# Substitutions in a minibinder against an antirepressor domain protein

The target is the antirepressor protein C-terminal domain-containing protein from Pseudomonadaceae.

Target sequence: MTHEYDLATTAKLLGTGLKRLTADLKARKILDQHCLPYNTSDVDAGRLRVKLKHHNGNPLINNGHGQTYGKTYVTQKGLRWLADLMGVEIEEAA

Starting binder sequence: SMSIDEFINDLMYYIAADGLGDEALEFAEKLKEVMDKTGSMEILKDMSADKIIEFAKKHGVTITEDQADKILEIMIQIAPEVVPLNN

Structure prediction before any mutation:
Amino acid sequence: MTHEYDLATTAKLLGTGLKRLTADLKARKILDQHCLPYNTSDVDAGRLRVKLKHHNGNPLINNGHGQTYGKTYVTQKGLRWLADLMGVEIEEAA
Amino acid sequence: SMSIDEFINDLMYYIAADGLGDEALEFAEKLKEVMDKTGSMEILKDMSADKIIEFAKKHGVTITEDQADKILEIMIQIAPEVVPLNN
């Protein structure tokens, strides 16, 4: 089982805010404008992961149609990489 | 160029898919009401986790910091053009 952190949690672990983190990663071409990996390289390297989220339809949401979307997670390797990029010390999960 | 209806539909869908709870859905409903009344998405311009909590509380909804962080992540993902960047 690998440790994976959503962007909000990643920002906390790096001692920054979610808006600051995402803007920085977009500027670095690590994330695209929708906070998905900018290209496949960081996913292939095991630094980022995209998990598919699914919800069965709710009549009040999307006219009851279930949909799937991708959500970006940062792996333990990714967290160390980002910490090094940003020059911050982090407390890694065991 | 995203409409209010599109934004709120996506927001509520992602909240439900992430299992953020009924309070987060209620927050989205109140946000829609305000945006519909003003005809504007300007409220998103200064959005932050603290603002989400404050807005929710003003409208009778209690949102935890964890819920607010996750809601903000969703907003940034679906509407990058209108949710403020750093500084």

Every structure here, and every gain, loss or lack of change in binding, is a computational estimate rather than a measurement.

1. Q: In the starting binder, Ala16 rests against target His55, and Pro80 against target Gln33 and His34. Is the A16L/P80T candidate predicted to bind more or less avidly?
A: Less avidly, and it is set aside. No reliable bound structure emerges. Leucine may crowd target His55, or threonine may loosen the binder's loop, but the effects cannot be separated.

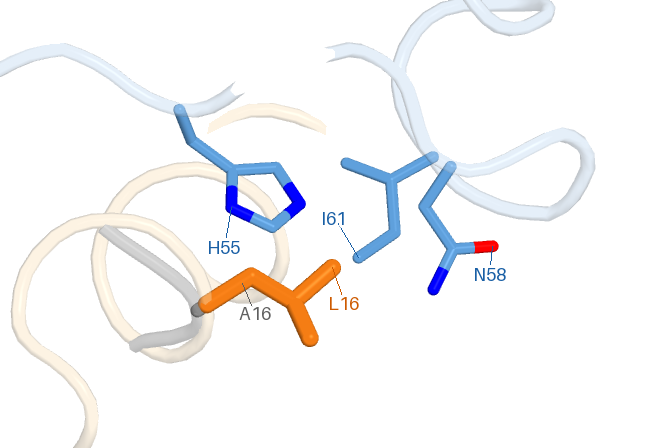
A16L overlaid on the earlier pose near target His55, Asn58 and Ile61, with the old side chain gray, the new one orange and target residues blue. Dashes in these pictures mark polar contacts in a single prediction; the description keeps to bonds found in a majority of the models.

2. Q: In binder helix 5, Asp69 forms a salt bridge with target Lys12, and Lys70 with target Asp6. Does D69V/K70F weaken the predicted interaction?
A: Yes, it weakens it, so the starting design stays. The candidate's position on the target is uncertain. Hydrophobic side chains probably make poor partners for these charged target residues.

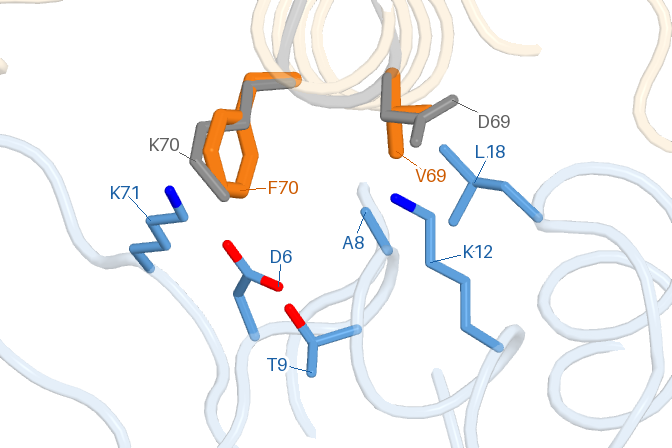
D69V/K70F overlaid on the earlier pose near target Asp6, Thr9 and Lys12.

3. Q: Tyr13, in binder helix 1, hydrogen-bonds to the backbone of target His55, Gln67 and Thr68 and lies against His55, Ile61, Gly66, Gln67 and Tyr69. Is Y13F bad news for predicted binding?
A: No, it is good news, and this becomes the best design so far. Phenylalanine gives up the hydrogen bonds but still meets target His55, Ile61, Gln67 and Tyr69. Perhaps those bonds do not repay the cost of removing the hydroxyl from water.

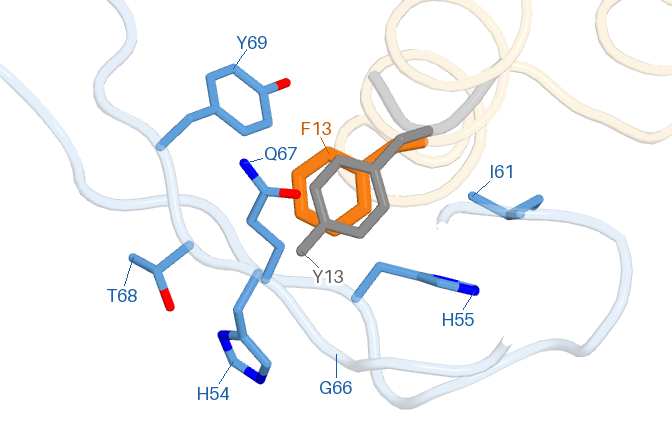
Y13F beside target His55, Ile61, Gln67, Thr68 and Tyr69.

4. Q: Asp18, in binder helix 1, forms salt bridges with target Lys53 and Lys71 and a hydrogen bond with target Tyr69. Is D18R expected to bind more or less avidly than the best design so far?
A: Far less avidly, and it is dropped. The complex cannot be modelled with confidence. The likely cause is repulsion, since arginine brings a positive charge to the target's lysines.

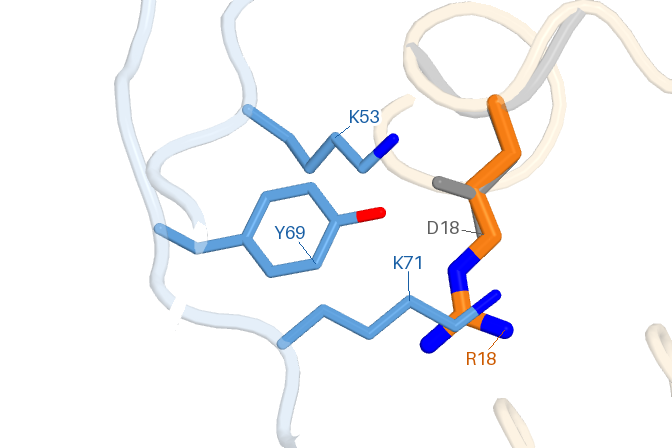
D18R overlaid on the earlier pose near target Lys53, Tyr69 and Lys71.

5. Q: Glu73, in binder helix 5, hydrogen-bonds to the backbone of target Leu7 and Ala8, leans on Leu7, and sits near the like charge of target Asp6. Does E73Y weaken the computed interaction?
A: Yes, greatly, so Glu73 stays. No dependable binding arrangement appears. A carboxylate suits exposed backbone NH groups at the start of a helix, a benefit that probably outweighs the nearby repulsion.

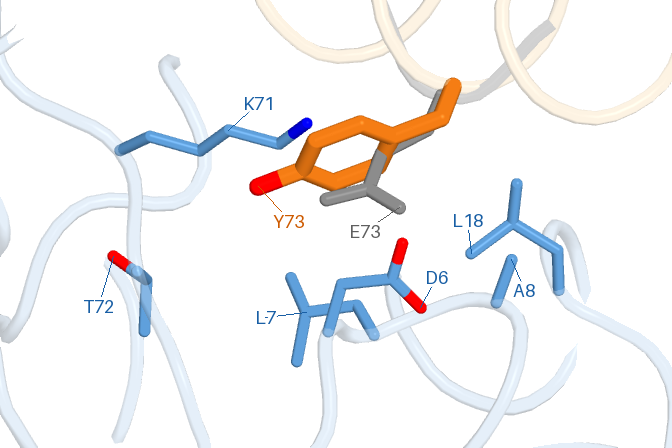
E73Y beside target Asp6, Leu7, Ala8 and Leu18.

6. Q: Lys45, in binder helix 3, grazes target Lys19, while binder Asp69 pairs with target Lys12. Is K45Y/D69G bad news for modelled binding?
A: No, neither good nor bad, and it is not carried forward. Tyr45 finds no lasting partner, and Gly69 only brushes target Ala8 and Leu18. Binder Phe13, Ala17 and Asp18 gain packing against target Thr68, Lys53 and Lys71, respectively. The salt bridge seems dispensable, unless these gains mask its loss.

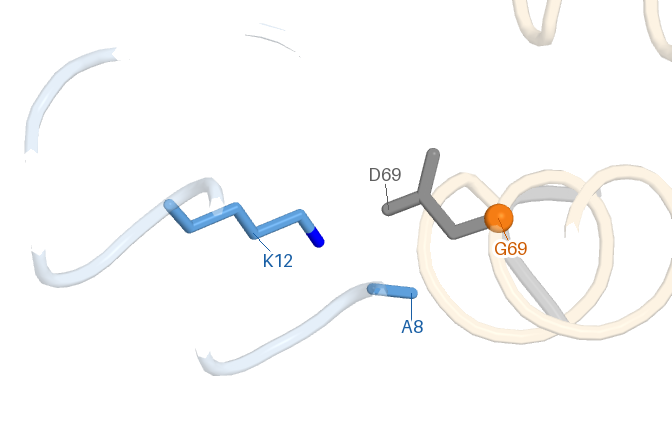
D69G beside target Ala8 and Lys12.

7. Q: Binder Phe13 lies against target His55, Ile61, Gln67 and Tyr69. Gln77, in binder helix 5, hydrogen-bonds to the backbone of target Gly70 and, through its own backbone, to target His34. Is F13Y/Q77D predicted to bind more or less avidly?
A: Far less avidly, with no trustworthy placement, and it is dropped. Restoring tyrosine undoes an earlier gain, and the shorter, charged aspartate may fail to bond with target Gly70. Their shares of the loss are unknown.

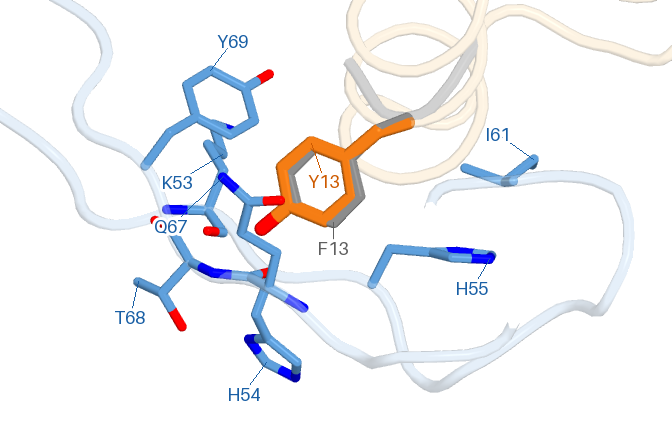
F13Y overlaid on the earlier pose near target His55, Ile61, Gln67 and Tyr69.

8. Q: Binder Phe13 covers the patch around target His55, and binder Ala17, a helical turn away, touches target Tyr69. Does F13V/A17G weaken the predicted interaction?
A: No, it is essentially unaffected, and the best design so far stands. Val13 keeps only target His55, while Gly17 skims target Lys53, His54 and Tyr69. An aromatic ring at binder position 13 therefore seems not to be essential.

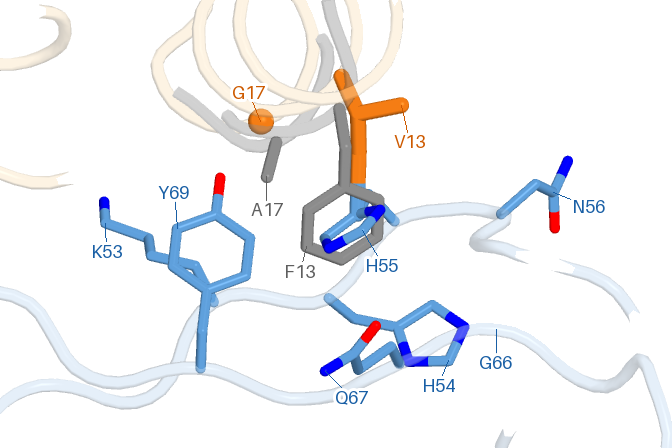
F13V/A17G beside target Lys53, His54, His55 and Tyr69.

9. Q: Asp46, in binder helix 3, just reaches target Lys19, and binder loop residue Leu85 rests on target Lys26. Is D46N/L85F bad news for predicted binding?
A: Yes, very bad news, and neither substitution is kept. The bound arrangement is unresolved. Losing a negative charge near target Lys19 could matter, as could a bulky ring against the target helix.

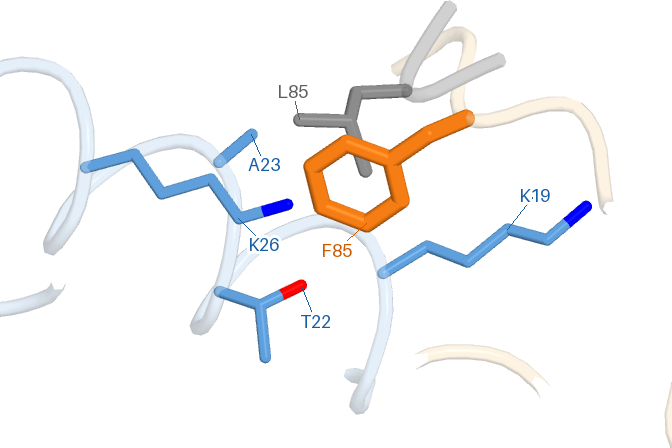
L85F beside target Lys19, Thr22, Ala23 and Lys26.

10. Q: D46T changes only binder Asp46, with its glancing contact to target Lys19. Is this candidate expected to bind more or less avidly?
A: Far less avidly, with no reliable complex, so Asp46 stays. So faint a contact does not explain the loss. Both replacements tried here remove a negative charge, which may attract the target from a distance or support the binder's fold.

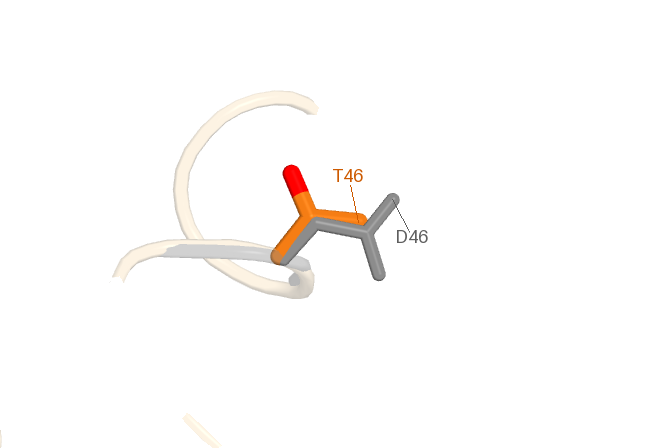
D46T, with no target residue close enough to be drawn.

11. Q: Binder Phe13 contacts target His55, Ile61, Gln67 and Tyr69, whereas Glu29, in binder helix 2, has no consistent target partner. Does F13A/E29R weaken the modelled interaction?
A: No, it is predicted to tighten, and both substitutions are carried forward. Ala13 touches target Tyr69, and Arg29 grazes target Leu60. Binder Ala17 and Asp18 gain packing against target Lys53 and Lys71, respectively, and the backbone of binder Pro84 hydrogen-bonds to target Lys19. The binder may be settling differently, but neither substitution can be credited alone.

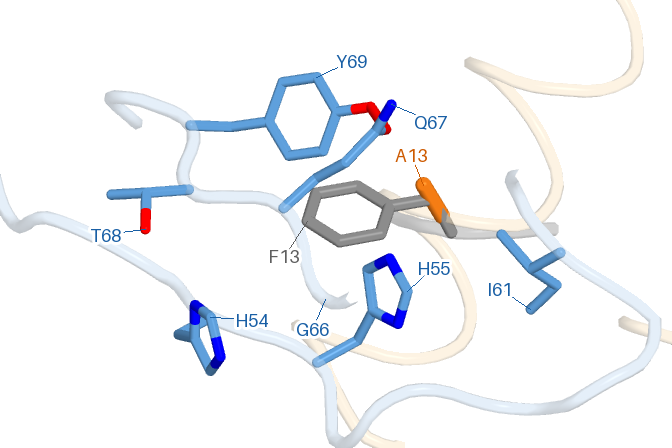
F13A beside target His55, Ile61, Gln67 and Tyr69.

12. Q: Binder Met2, in a loop, makes no lasting target contact, and binder Ala13 touches target Tyr69. Is M2I/A13F bad news for computed binding?
A: No, it is good news, giving a new best design so far. Ile2 remains unengaged, while Phe13 meets target His55, Ile61, Gln67, Thr68 and Tyr69. Binder Leu85 gains target Lys19 and Thr22, though binder Ala17 and Ile76 lose some packing. Refilling the patch plausibly helps, but Ile2 may also contribute.

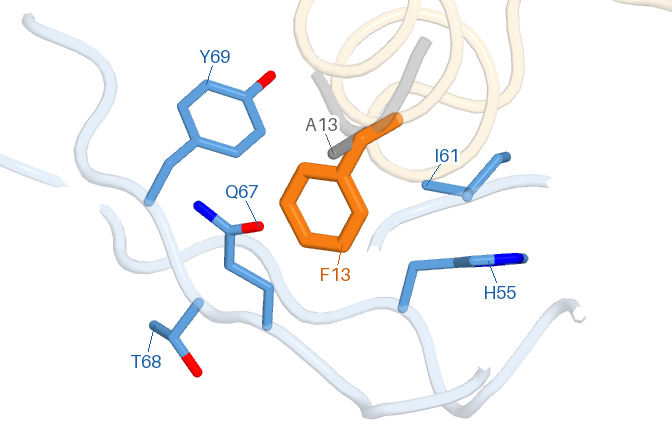
A13F beside target His55, Ile61, Gln67, Thr68 and Tyr69.

13. Q: Binder Asp18 bridges target Lys53 and Lys71 and hydrogen-bonds to target Tyr69. Is D18E predicted to bind more or less avidly than the best design so far?
A: Far less avidly, so Asp18 stays. Glu18 holds target Lys71 and Tyr69 but loses Lys53, and binder Asn9, Met12 and Phe13 lose contacts with target Asn62, Ile61 and Thr68, respectively. Charge alone appears insufficient: the longer side chain may fit the lysines poorly and nudge helix 1 aside.

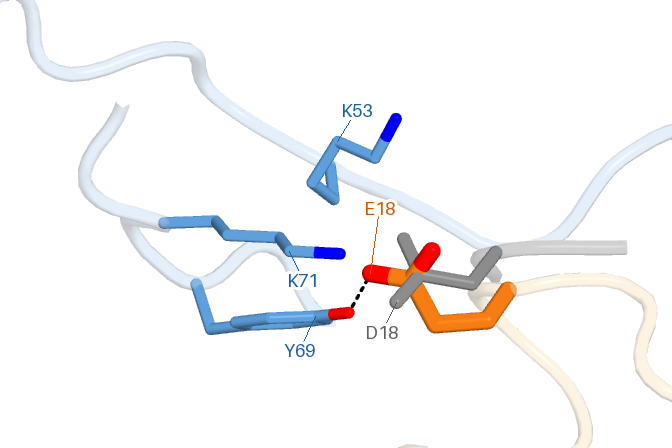
D18E beside target Lys53, Tyr69 and Lys71.

14. Q: Glu6, in binder helix 1, has no regular contact with the target. Does E6Q weaken the predicted interaction?
A: No, it tightens in the prediction, and E6Q is kept. Gln6 only brushes target Tyr69, but binder Asp10 now hydrogen-bonds to and lies against that tyrosine. Binder Phe13 gains target Lys53 and loses Gln67, while binder Asn9 and Met12 release target Asn62 and Ile61. The benefit may be indirect, with the loss of a charge letting helix 1 reseat.

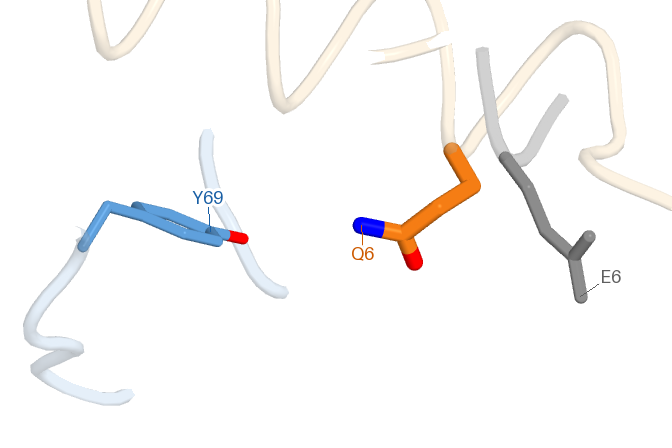
E6Q beside target Tyr69.

15. Q: Binder Asp18 pairs with target Lys53 and Lys71, and binder Leu85 nestles among target Lys19, Thr22, Ala23 and Lys26. Is D18E/L85K bad news for predicted binding?
A: Yes, very bad news, and it is dropped. No convincing complex is found. D18E already does great harm alone, so any added repulsion between Lys85 and the target's lysines remains conjecture.

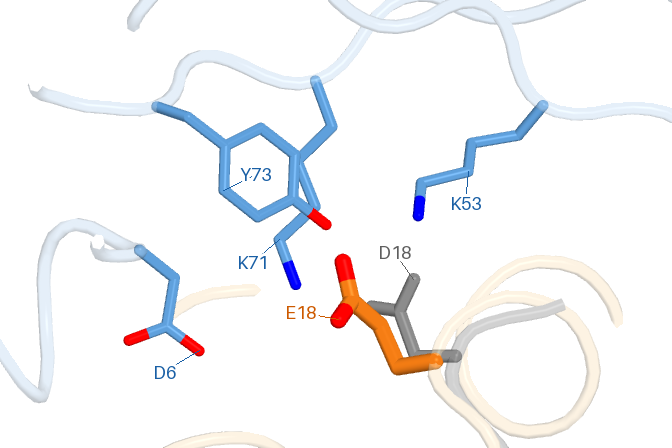
D18E overlaid on the earlier pose near target Lys53, Lys71 and Tyr73.

16. Q: In the binder's C-terminal loop, Pro80 lies against target Gln33 and His34, and Asn87 hydrogen-bonds to target Lys19. Is P80N/N87E expected to bind more or less avidly?
A: Far less avidly, and neither substitution is kept. The binder's placement is uncertain. Both candidates lacking Pro80 lose ground, suggesting that its rigid ring shapes the loop, although neither tests it alone.

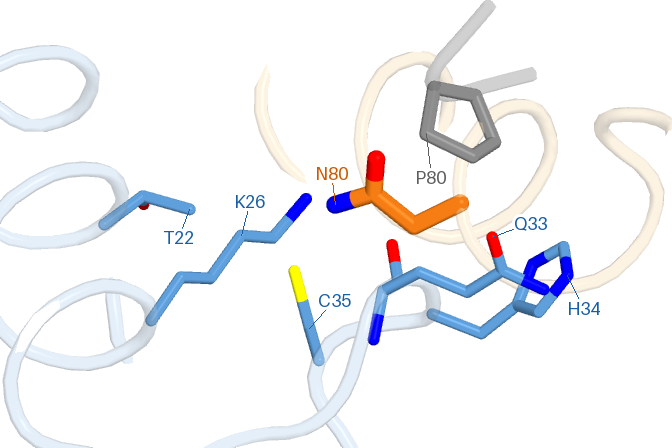
P80N overlaid on the earlier pose near target Lys26, Gln33 and His34.

17. Q: Binder Asp69 leans on target Lys12 in a salt bridge, and the backbone of binder loop residue Pro84 hydrogen-bonds to target Lys19. Does D69P/P84N weaken the computed interaction?
A: Yes, greatly, and it is set aside. Pro69 merely skims target Ala8 and Leu18, and Asn84 grazes target Lys26. Binder Asp10 loses target Tyr69, and binder Phe13 loses target Lys53. Because the candidate with Gly69 tolerates losing the salt bridge, a proline distorting helix 5 or a slacker loop seems the likelier cause.

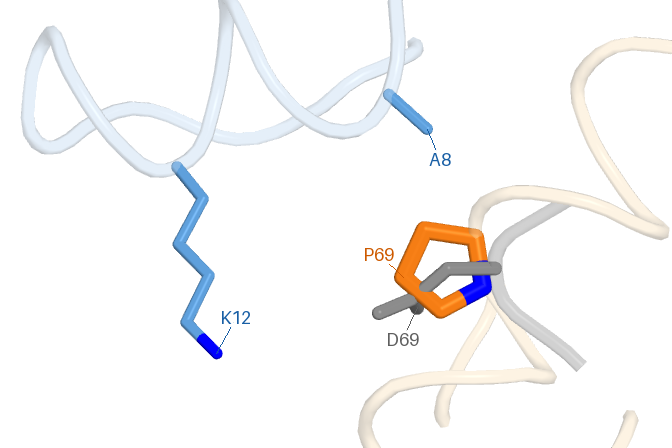
D69P beside target Ala8 and Lys12.

The best design overall is candidate 14, which carries M2I/E6Q/Y13F/E29R. It is predicted to bind far better than the starting design, and its interface is modelled with confidence.

Final binder sequence: SISIDQFINDLMFYIAADGLGDEALEFARKLKEVMDKTGSMEILKDMSADKIIEFAKKHGVTITEDQADKILEIMIQIAPEVVPLNN

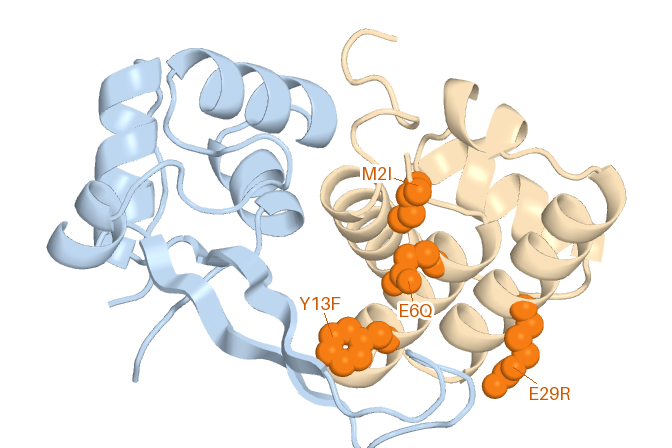
The whole final complex, with the target pale blue, the binder pale orange and the side chains that differ from the start as orange spheres.

Against this target, the predictions favor precisely placed acidic side chains on the binder. Single substitutions support Asp18, which spans target Lys53 and Lys71, and Glu73, which bonds to the backbone of target Leu7 and Ala8. They also support Asp46, for reasons its contacts leave unclear.

Along binder helix 1, the predictions favor neutral glutamine over glutamate at position 6 and a nonpolar residue at position 13, facing target His55 and Tyr69. Phenylalanine beats tyrosine there, and smaller side chains are tolerated alongside other substitutions. Paired substitutions suggest, less firmly, keeping the binder's positive Lys70 opposite target Asp6, its hydrogen-bonding Gln77 and rigid Pro80 beside target His34, and its aliphatic Leu85 against the target helix bearing Lys19. Binder Ile2 and Arg29 are retained, but their separate worth is unknown.

The predictions argue against reversing the charge or lengthening the side chain at binder position 18, against tyrosine at 73 or threonine at 46, and against introducing proline at 69 while removing it from 84.